The site on this target, a mycothiol-dependent maleylpyruvate isomerase metal-binding domain-containing protein from Mycobacterium, mixes arginines, histidines and acidic groups with leucines and aromatic rings. A binder has to reconcile charged groups that are costly to strip of water with nonpolar surface right beside them. All structures and binding outcomes here are computational estimates, and none has been measured.

The target sequence: MAIDNVLAHVTDDQWSAPTPCTHWTVADVTRHLIDVNQSFASQLSRGGMASTIHNESSPDILLAQYRCSTEELHRALICAAQPDGQLPTSLRSRLALRVADLVIHGWDIVTATGGCLRIDDRLVNEVLAFADSRRAALQRGGQFAPPQPISSNAPTIDRLAALSGRTAPRMPTDAE

The starting design, a 64-residue minibinder: MSRQQKLDVLEVFDDPESRELLKLAKKAFGPKGRNNPKYRKERERVEAVARELQADLDRSGFNR

In silico complex, binder last:
Amino acid sequence: MAIDNVLAHVTDDQWSAPTPCTHWTVADVTRHLIDVNQSFASQLSRGGMASTIHNESSPDILLAQYRCSTEELHRALICAAQPDGQLPTSLRSRLALRVADLVIHGWDIVTATGGCLRIDDRLVNEVLAFADSRRAALQRGGQFAPPQPISSNAPTIDRLAALSGRTAPRMPTDAE
Amino acid sequence: MSRQQKLDVLEVFDDPESRELLKLAKKAFGPKGRNNPKYRKERERVEAVARELQADLDRSGFNR
Repeated sequence: MAIDNVLAHVTDDQWSAPTPCTHWTVADVTRHLIDVNQSFASQLSRGGMASTIHNESSPDILLAQYRCSTEELHRALICAAQPDGQLPTSLRSRLALRVADLVIHGWDIVTATGGCLRIDDRLVNEVLAFADSRRAALQRGGQFAPPQPISSNAPTIDRLAALSGRTAPRMPTDAE
Repeated sequence: MSRQQKLDVLEVFDDPESRELLKLAKKAFGPKGRNNPKYRKERERVEAVARELQADLDRSGFNR
């Protein structure tokens, strides 16, 4: 949802812009998010690998492909949900990991494009708590690089990015 | 996958199956279990699940 708005404002020239992800352009990050959505939707259906044909999508169709992948994931989440609307406990950590991936890579895209990532603060705080409680395992496994310094007063999304090893773009604005 | 890698990926996911497998992995790959033929099937199960979860985790691409 928030990523959809960011992608809708990516200009034709920006799709090839580099991001904080080494060797990934905005288009590459977007293709990654589409793949993650499709893979997770498949896992929710049966807990196994999906047969998914990853296209070499030109930037022209990436927004439409992203939207399609989010609709597919949304339908899979509804089907997997219990009657109270919550996922089974066995799937909650998988969802939390996918949301963390989405938020952190959304940060990568807006860092490259200058856009604004508008996510409910409660959701970002939950993602930060999830990642922080697992940070030793994520760091040992190489999923997070060594955390970077950041002010405790920085926006929550920037603190999450720093926890993953990213450096905030306007690092030490205090020096002004 | 090293013992620590298996434990780490199970810890990240921490669903009911992963929690049970984490307990099993601590025994089956610990000092008294890792060469014990009694735990061979358990080690194989943990290895298979941990490898699958690691592949899923690697798709995240957090640190490219």

The binder meets the target through its first and third helices and its C-terminal loop. Each mutant is made from, and compared with, the best design so far, called the reference. At the outset this is the starting design.

The first mutant combines V12S and D56E. Binder Val12 rests against target Leu138 and makes a backbone hydrogen bond to Arg134, while binder Asp56 hydrogen-bonds to target Gln43 and forms a salt bridge with Arg98. Computed binding goes down, and both substitutions are dropped. The mutant cannot be placed reliably on the target. Loss of nonpolar contact or an overlong acidic side chain could each be responsible.

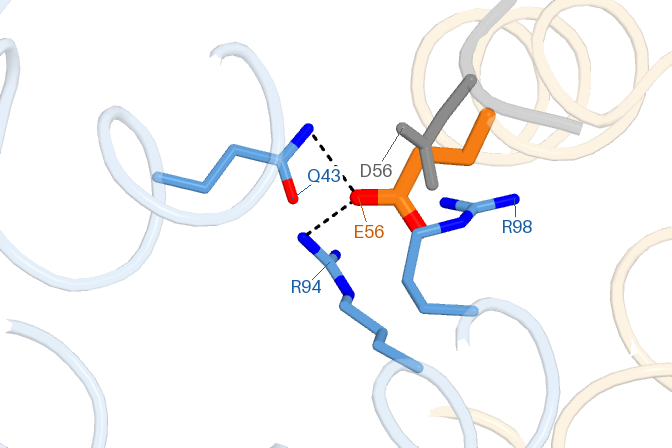
D56E near target Gln43, Arg94 and Arg98, with the old side chain in gray, the new one in orange and target residues in blue. Each close-up shows one of several predicted models, with close polar atoms joined by dashes; the text goes by what most predictions agree on, which may be fewer bonds.

R64K changes the binder's terminal residue, which lies against target Cys21 and Trp24. Predicted binding is essentially unchanged, so arginine stays. The lysine trades those contacts for a main-chain hydrogen bond with target Thr22, apparently an even exchange.

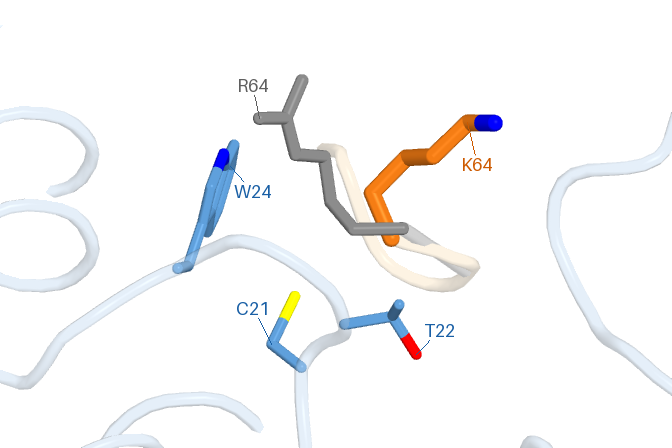
R64K beside target Cys21, Thr22 and Trp24.

In the binder's second helix, R19Y replaces an arginine that has no lasting contact with the target. The substitution is computed to be neutral and is not kept. Tyrosine finds no steady partner either, which probably explains why swapping a charge for a ring matters so little.

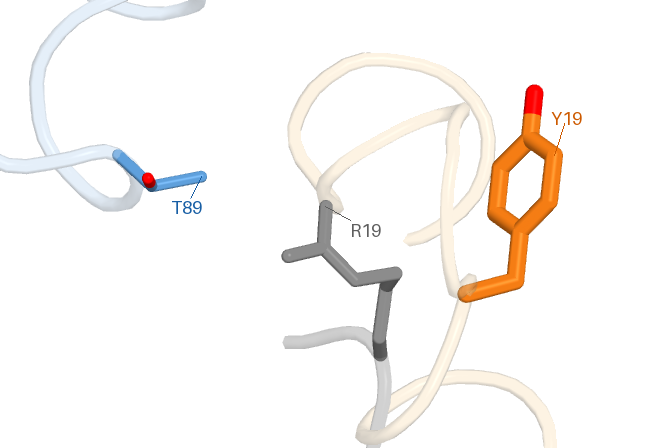
R19Y with target Thr89.

D8Y and F13L come together in the first helix. Binder Asp8 sits against target Ala137 and forms a salt bridge with Arg140. Binder Phe13 lies on target Arg94 and Leu97, with a backbone hydrogen bond to Ser93. The pair is predicted to impair binding and is discarded. No dependable bound structure emerges, and the loss of the charge cannot be separated from the loss of the phenyl ring.

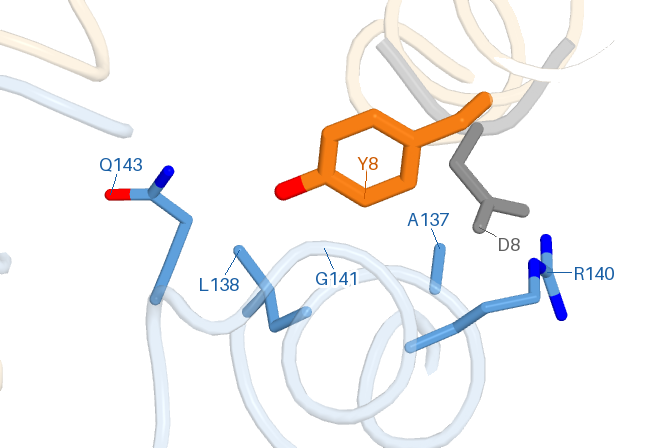
D8Y among target Ala137, Leu138 and Arg140.

R59K alters the end of the third helix, where binder Arg59 has a backbone hydrogen bond to target His32. Computed binding holds level, and the reference stands. The lysine instead leans on target Ser39. Keeping a long, positive side chain may be what makes the change tolerable.

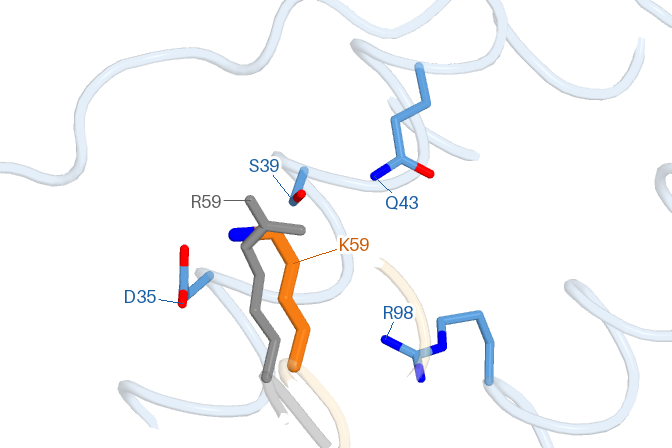
R59K near target Asp35, Ser39, Gln43 and Arg98.

F13V, on its own, removes the binder ring that covers target Arg94 and Leu97. It is predicted to destabilize the complex, so phenylalanine is retained. The model gives no trustworthy placement, but a short, branched valine plausibly cannot span the surface that the ring covers.

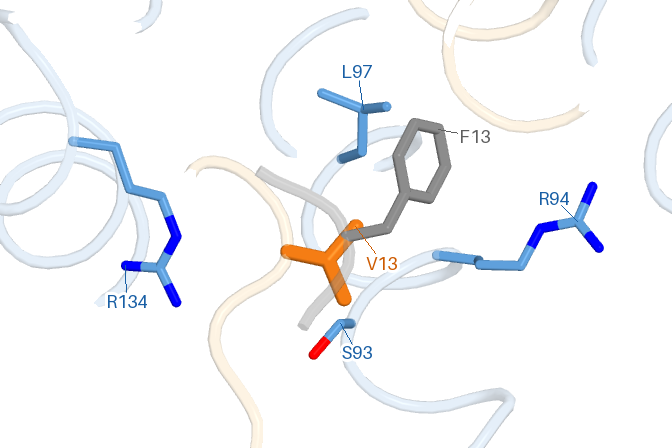
F13V facing target Ser93, Arg94, Leu97 and Arg134.

F62L falls in the binder's C-terminal loop. Phe62 nestles among target Leu97, Ala100, Asp101, Ile104, Gln143 and Phe144, with a backbone hydrogen bond to Arg166. Predicted binding is about the same, and the substitution is not adopted. Leucine keeps the backbone bond and the packing on target Ile104 and Phe144, although binder Ser60 loses its hydrogen bond to target Arg98. A smaller hydrophobic group seems able to do the essential work here.

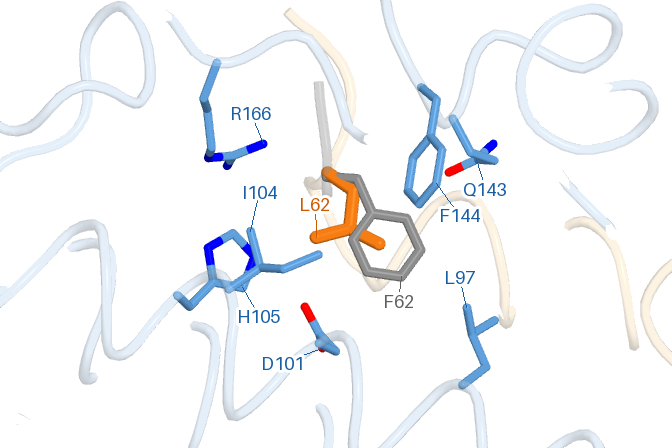
F62L surrounded by target Leu97, Asp101, Ile104, Phe144 and Arg166.

The next mutant pairs P16E in the second helix with Q54Y in the third. Binder Pro16 has no persistent target contact, and binder Gln54 only grazes target Gln143. Together they leave computed binding where it was, and neither is carried forward. The glutamate just brushes target Thr89 and the tyrosine stays at the edge of Gln143, so both are probably too peripheral to matter much.

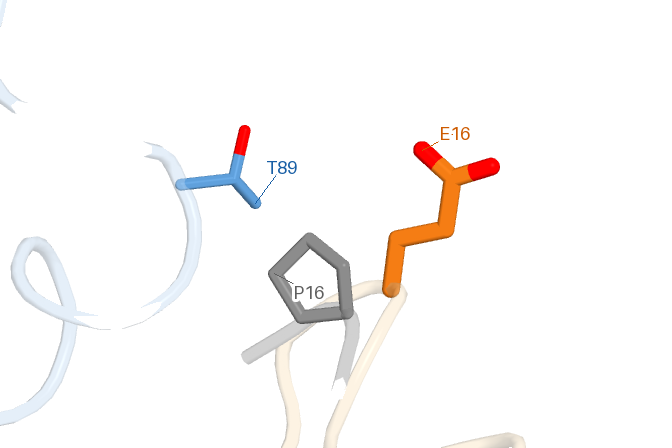
P16E near target Thr89, with the old binder superimposed on the new pose.

F13H puts an imidazole in place of the binder's phenyl ring over target Arg94 and Leu97. Predicted binding is unchanged, and the reference keeps phenylalanine. Histidine preserves the backbone hydrogen bond to target Ser93 and packs against Ser93 and Leu97, while binder Val12 gains contact with target Leu97 and Ala137. Set beside the valine result, this suggests that a flat ring matters more than hydrophobicity alone.

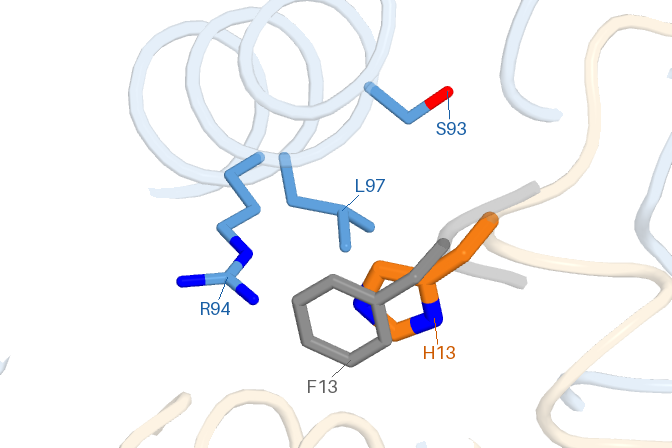
F13H against target Ser93, Arg94 and Leu97.

N63F replaces a binder loop asparagine that hydrogen-bonds to the backbone of target Gly142, pairs main chain to main chain with Gln143, and lies along Gln143, Phe144 and Ala145. The substitution is computed to be unfavorable and is rejected. Its bound arrangement is uncertain. Phenylalanine cannot supply a side-chain hydrogen bond, and its bulk may disturb the close approach of the two loops.

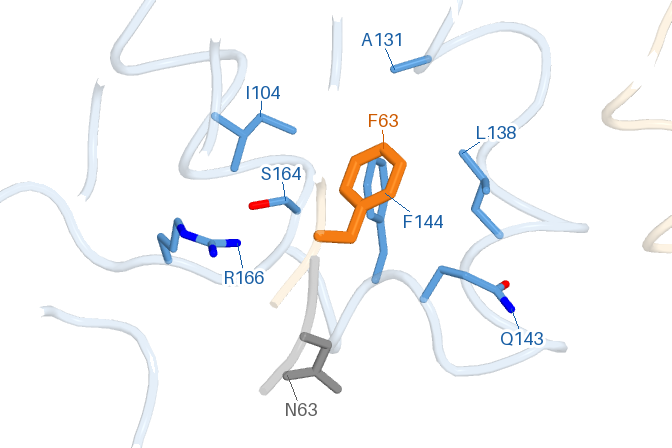
N63F overlaid on the earlier design's pose, near target Gln143, Phe144, Ser164 and Arg166.

D8T arrives with D58E. Binder Asp8 pairs with target Arg140 and touches Ala137, whereas binder Asp58, in the third helix, scarcely reaches target Gln143. There is no appreciable change in computed binding, and the reference remains. Threonine keeps the packing and hydrogen-bonds to target Arg140, the glutamate has no steady contact, and binder Val12 picks up target Ala137. A small, neutral hydrogen-bonding group can apparently stand in for the salt bridge.

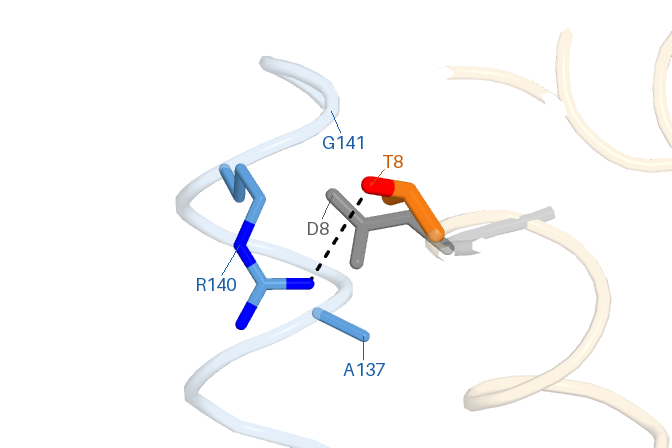
D8T beside target Ala137, Arg140 and Gly141.

L10Y changes a leucine in the binder's first helix that makes no sustained contact with the target. Predicted binding is reduced, and leucine stays. No reliable complex is obtained, and the interface contacts do not explain the result. The larger ring might upset the binder's own helix packing.

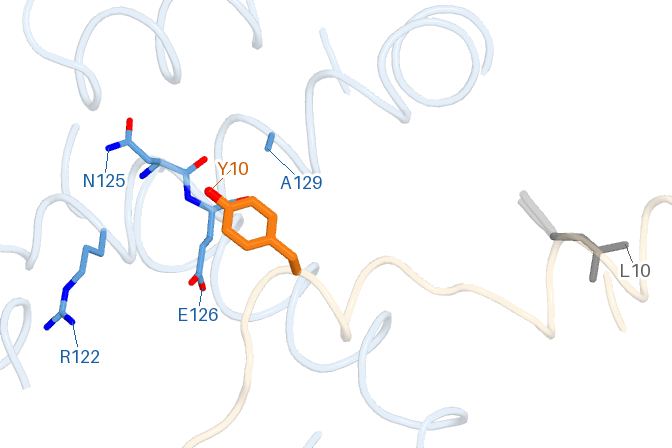
L10Y overlaid on the earlier design's pose, with target Arg122, Asn125, Glu126 and Ala129.

Q4W and F13M both lie in the first helix, where binder Gln4 lightly touches target Arg140 and binder Phe13 covers target Arg94 and Leu97. Computed binding goes down, and the pair is set aside. The mutant has no well-defined position on the target. The result fits a preference for a ring at binder position 13, but the bulky tryptophan could also be at fault.

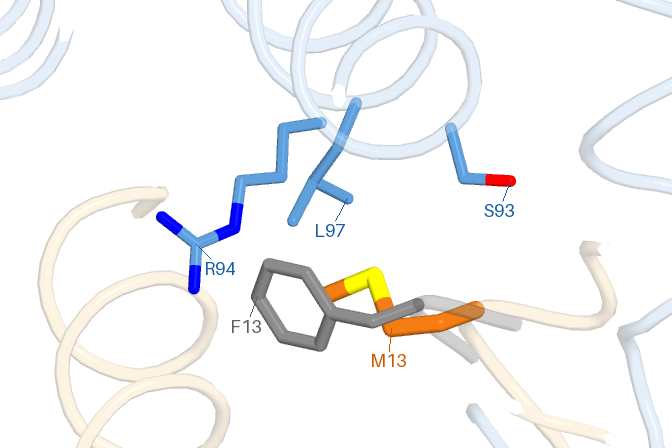
F13M next to target Ser93, Arg94 and Leu97.

E52K reverses the charge of a third-helix binder residue that has no steady target partner in the reference. The predicted effect on binding is negligible, so glutamate is kept. Lysine is likewise unengaged, and a new contact between binder Gln4 and target Arg140 brings no evident benefit.

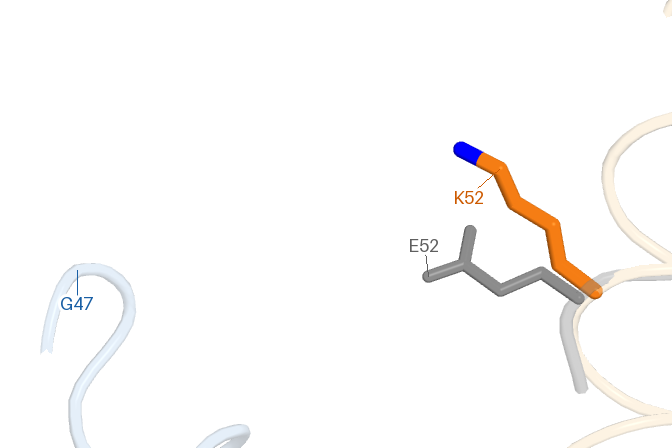
E52K with target Gly47.

V12I is combined with G30S. Binder Val12 touches target Leu138 and has its backbone bond to Arg134, while binder Gly30 lies in a loop with no stable target contact. Computed binding goes up, and this mutant becomes the reference. Isoleucine keeps the hydrogen bond and spreads across target Arg134, Ala137 and Leu138. Elsewhere, binder Gly61 takes over from Ser60 in making a backbone bond to target His32 and also bonds to Asp101, while binder Arg19 comes close to the like charge of target Arg134. Fuller packing by the extra carbon is the likely source of the gain, though this mutant alone does not separate the substitutions.

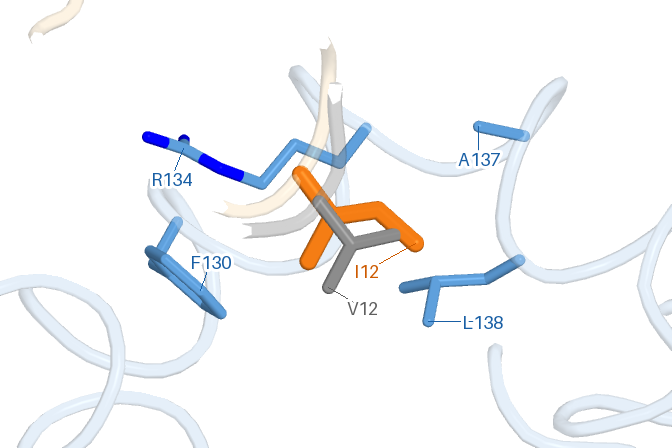
V12I among target Phe130, Arg134, Ala137 and Leu138.

S60I changes the start of the binder's C-terminal loop, where the serine hydrogen-bonds to target Arg98. Predicted binding is greatly improved, and the substitution joins V12I and G30S in the reference. Isoleucine packs against target Leu97, Arg98 and Asp101. Binder Ile12 shifts its packing from target Arg134 to Leu97, binder Asp56 gains a salt bridge with target Arg94, and binder Arg19 no longer crowds target Arg134, though binder Phe13 loses its packing on target Ser93. Covering the leucine and the nonpolar stems of its charged neighbors appears to be worth much more than the serine's hydrogen bond.

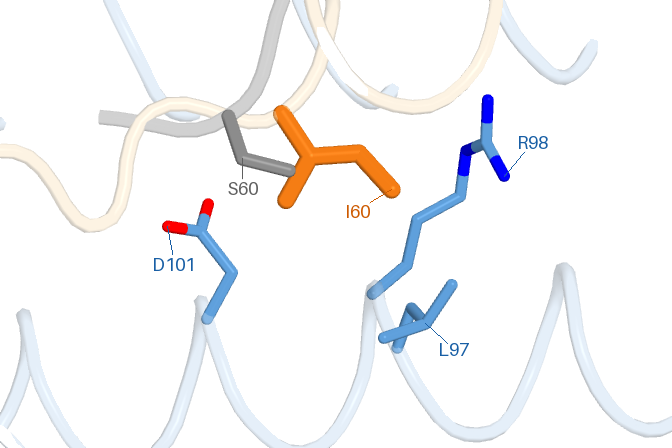
S60I against target Leu97, Arg98 and Asp101.

D8Q and I12Q place glutamines in the first helix. Binder Asp8 holds the salt bridge with target Arg140, and binder Ile12 contacts target Leu97, Ala137 and Leu138, with a backbone bond to Arg134. The pair is predicted to destabilize the complex severely and is dropped. Binder Gln8 has no lasting contact, and Gln12 retains only target Ala137. The hydrogen bonds from binder Phe13 to target Ser93 and from binder Asp56 to target Gln43 also vanish, and new contacts with target Asp35, Ser90 and Arg94 do not compensate. A polar amide probably suits the leucine patch poorly, but the lost grip on target Arg140 may share the blame.

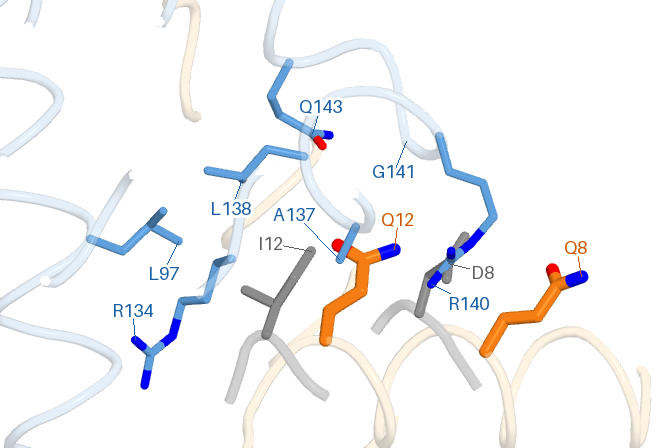
I12Q and D8Q near target Leu97, Arg134, Ala137, Leu138 and Arg140.

S30G restores the original glycine in a binder loop where serine has no steady contact with the target. The reversal is computed to be favorable and gives a new reference. Glycine does not engage the target either, though binder Asp15 now rests on target Ser90. Any effect is presumably indirect, perhaps through the backbone angles that glycine allows. The result also points to V12I as the useful half of the earlier pair.

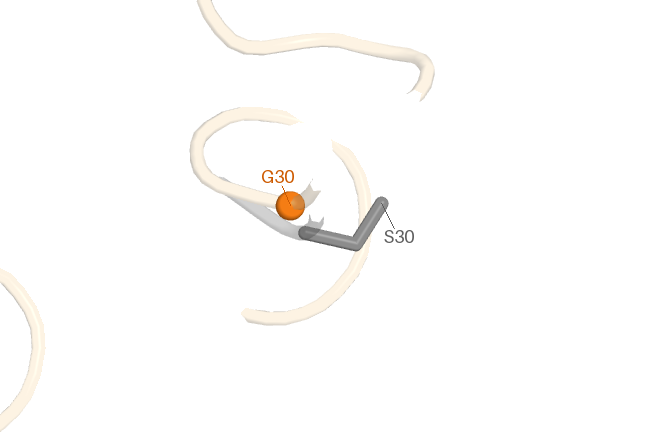
S30G, with no target residue close enough to be drawn.

R3F replaces an arginine near the start of the binder's first helix that has no regular target contact. It is predicted to impair binding, and arginine is retained. Phenylalanine also stays off the target, yet binder Phe13 loses its backbone bond to target Ser93 and binder Asp14 loses a salt bridge with target Arg134. The helix may sit differently, but local contacts do not show why.

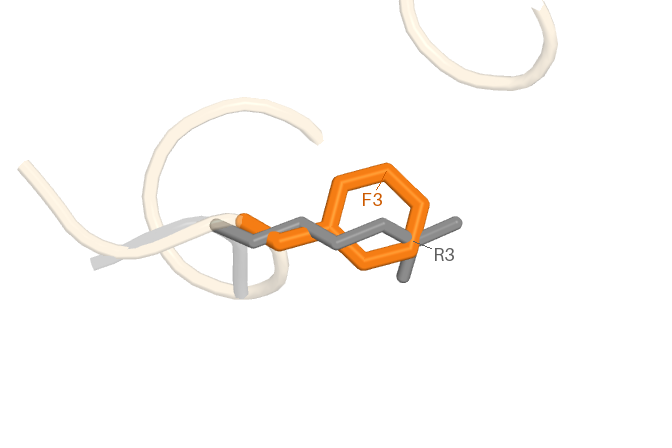
R3F, with no target residue within drawing range.

The best design carries V12I and S60I, and its predicted binding is greatly improved over the start, with a confidently modelled interface. Its sequence: MSRQQKLDVLEIFDDPESRELLKLAKKAFGPKGRNNPKYRKERERVEAVARELQADLDRIGFNR

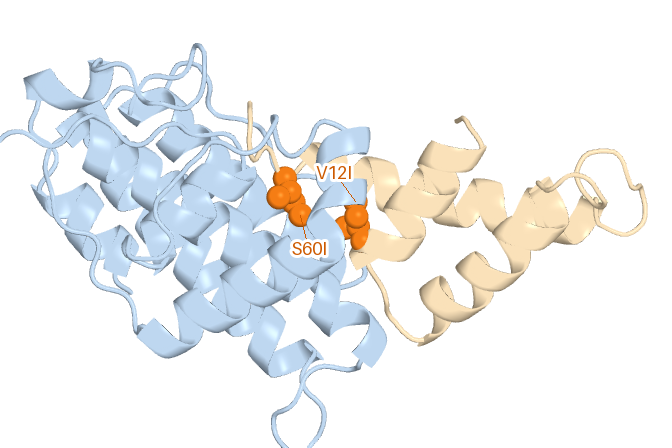
The whole final complex, with the target in pale blue, the binder in pale orange and the side chains changed by V12I and S60I as orange spheres.

The predictions favor a binder that covers the nonpolar surface around target Leu97 from both its first helix and its C-terminal loop. Isoleucine at binder position 60 has the clearest support, and isoleucine at 12 extends the cover to target Ala137 and Leu138. Binder position 13 appears to need a flat ring, either phenylalanine or histidine, while position 62 accepts phenylalanine or leucine against target Ile104 and Phe144.

Around this core, the favored design meets the target's arginines with acids: binder Asp8 with target Arg140, binder Asp14 with target Arg134, binder Glu52 with target Arg94, and binder Asp56 with target Arg94 and Arg98. Not all seem essential, since threonine at 8 and lysine at 52 are tolerated in the starting design. The predictions also favor keeping binder Asn63 against the target's loop backbone, and glycine at 30. They argue against valine at 13, against aromatic replacements at 3, 10 and 63, and, on the evidence of paired substitutions only, against polar side chains at 12 and larger ones at 8.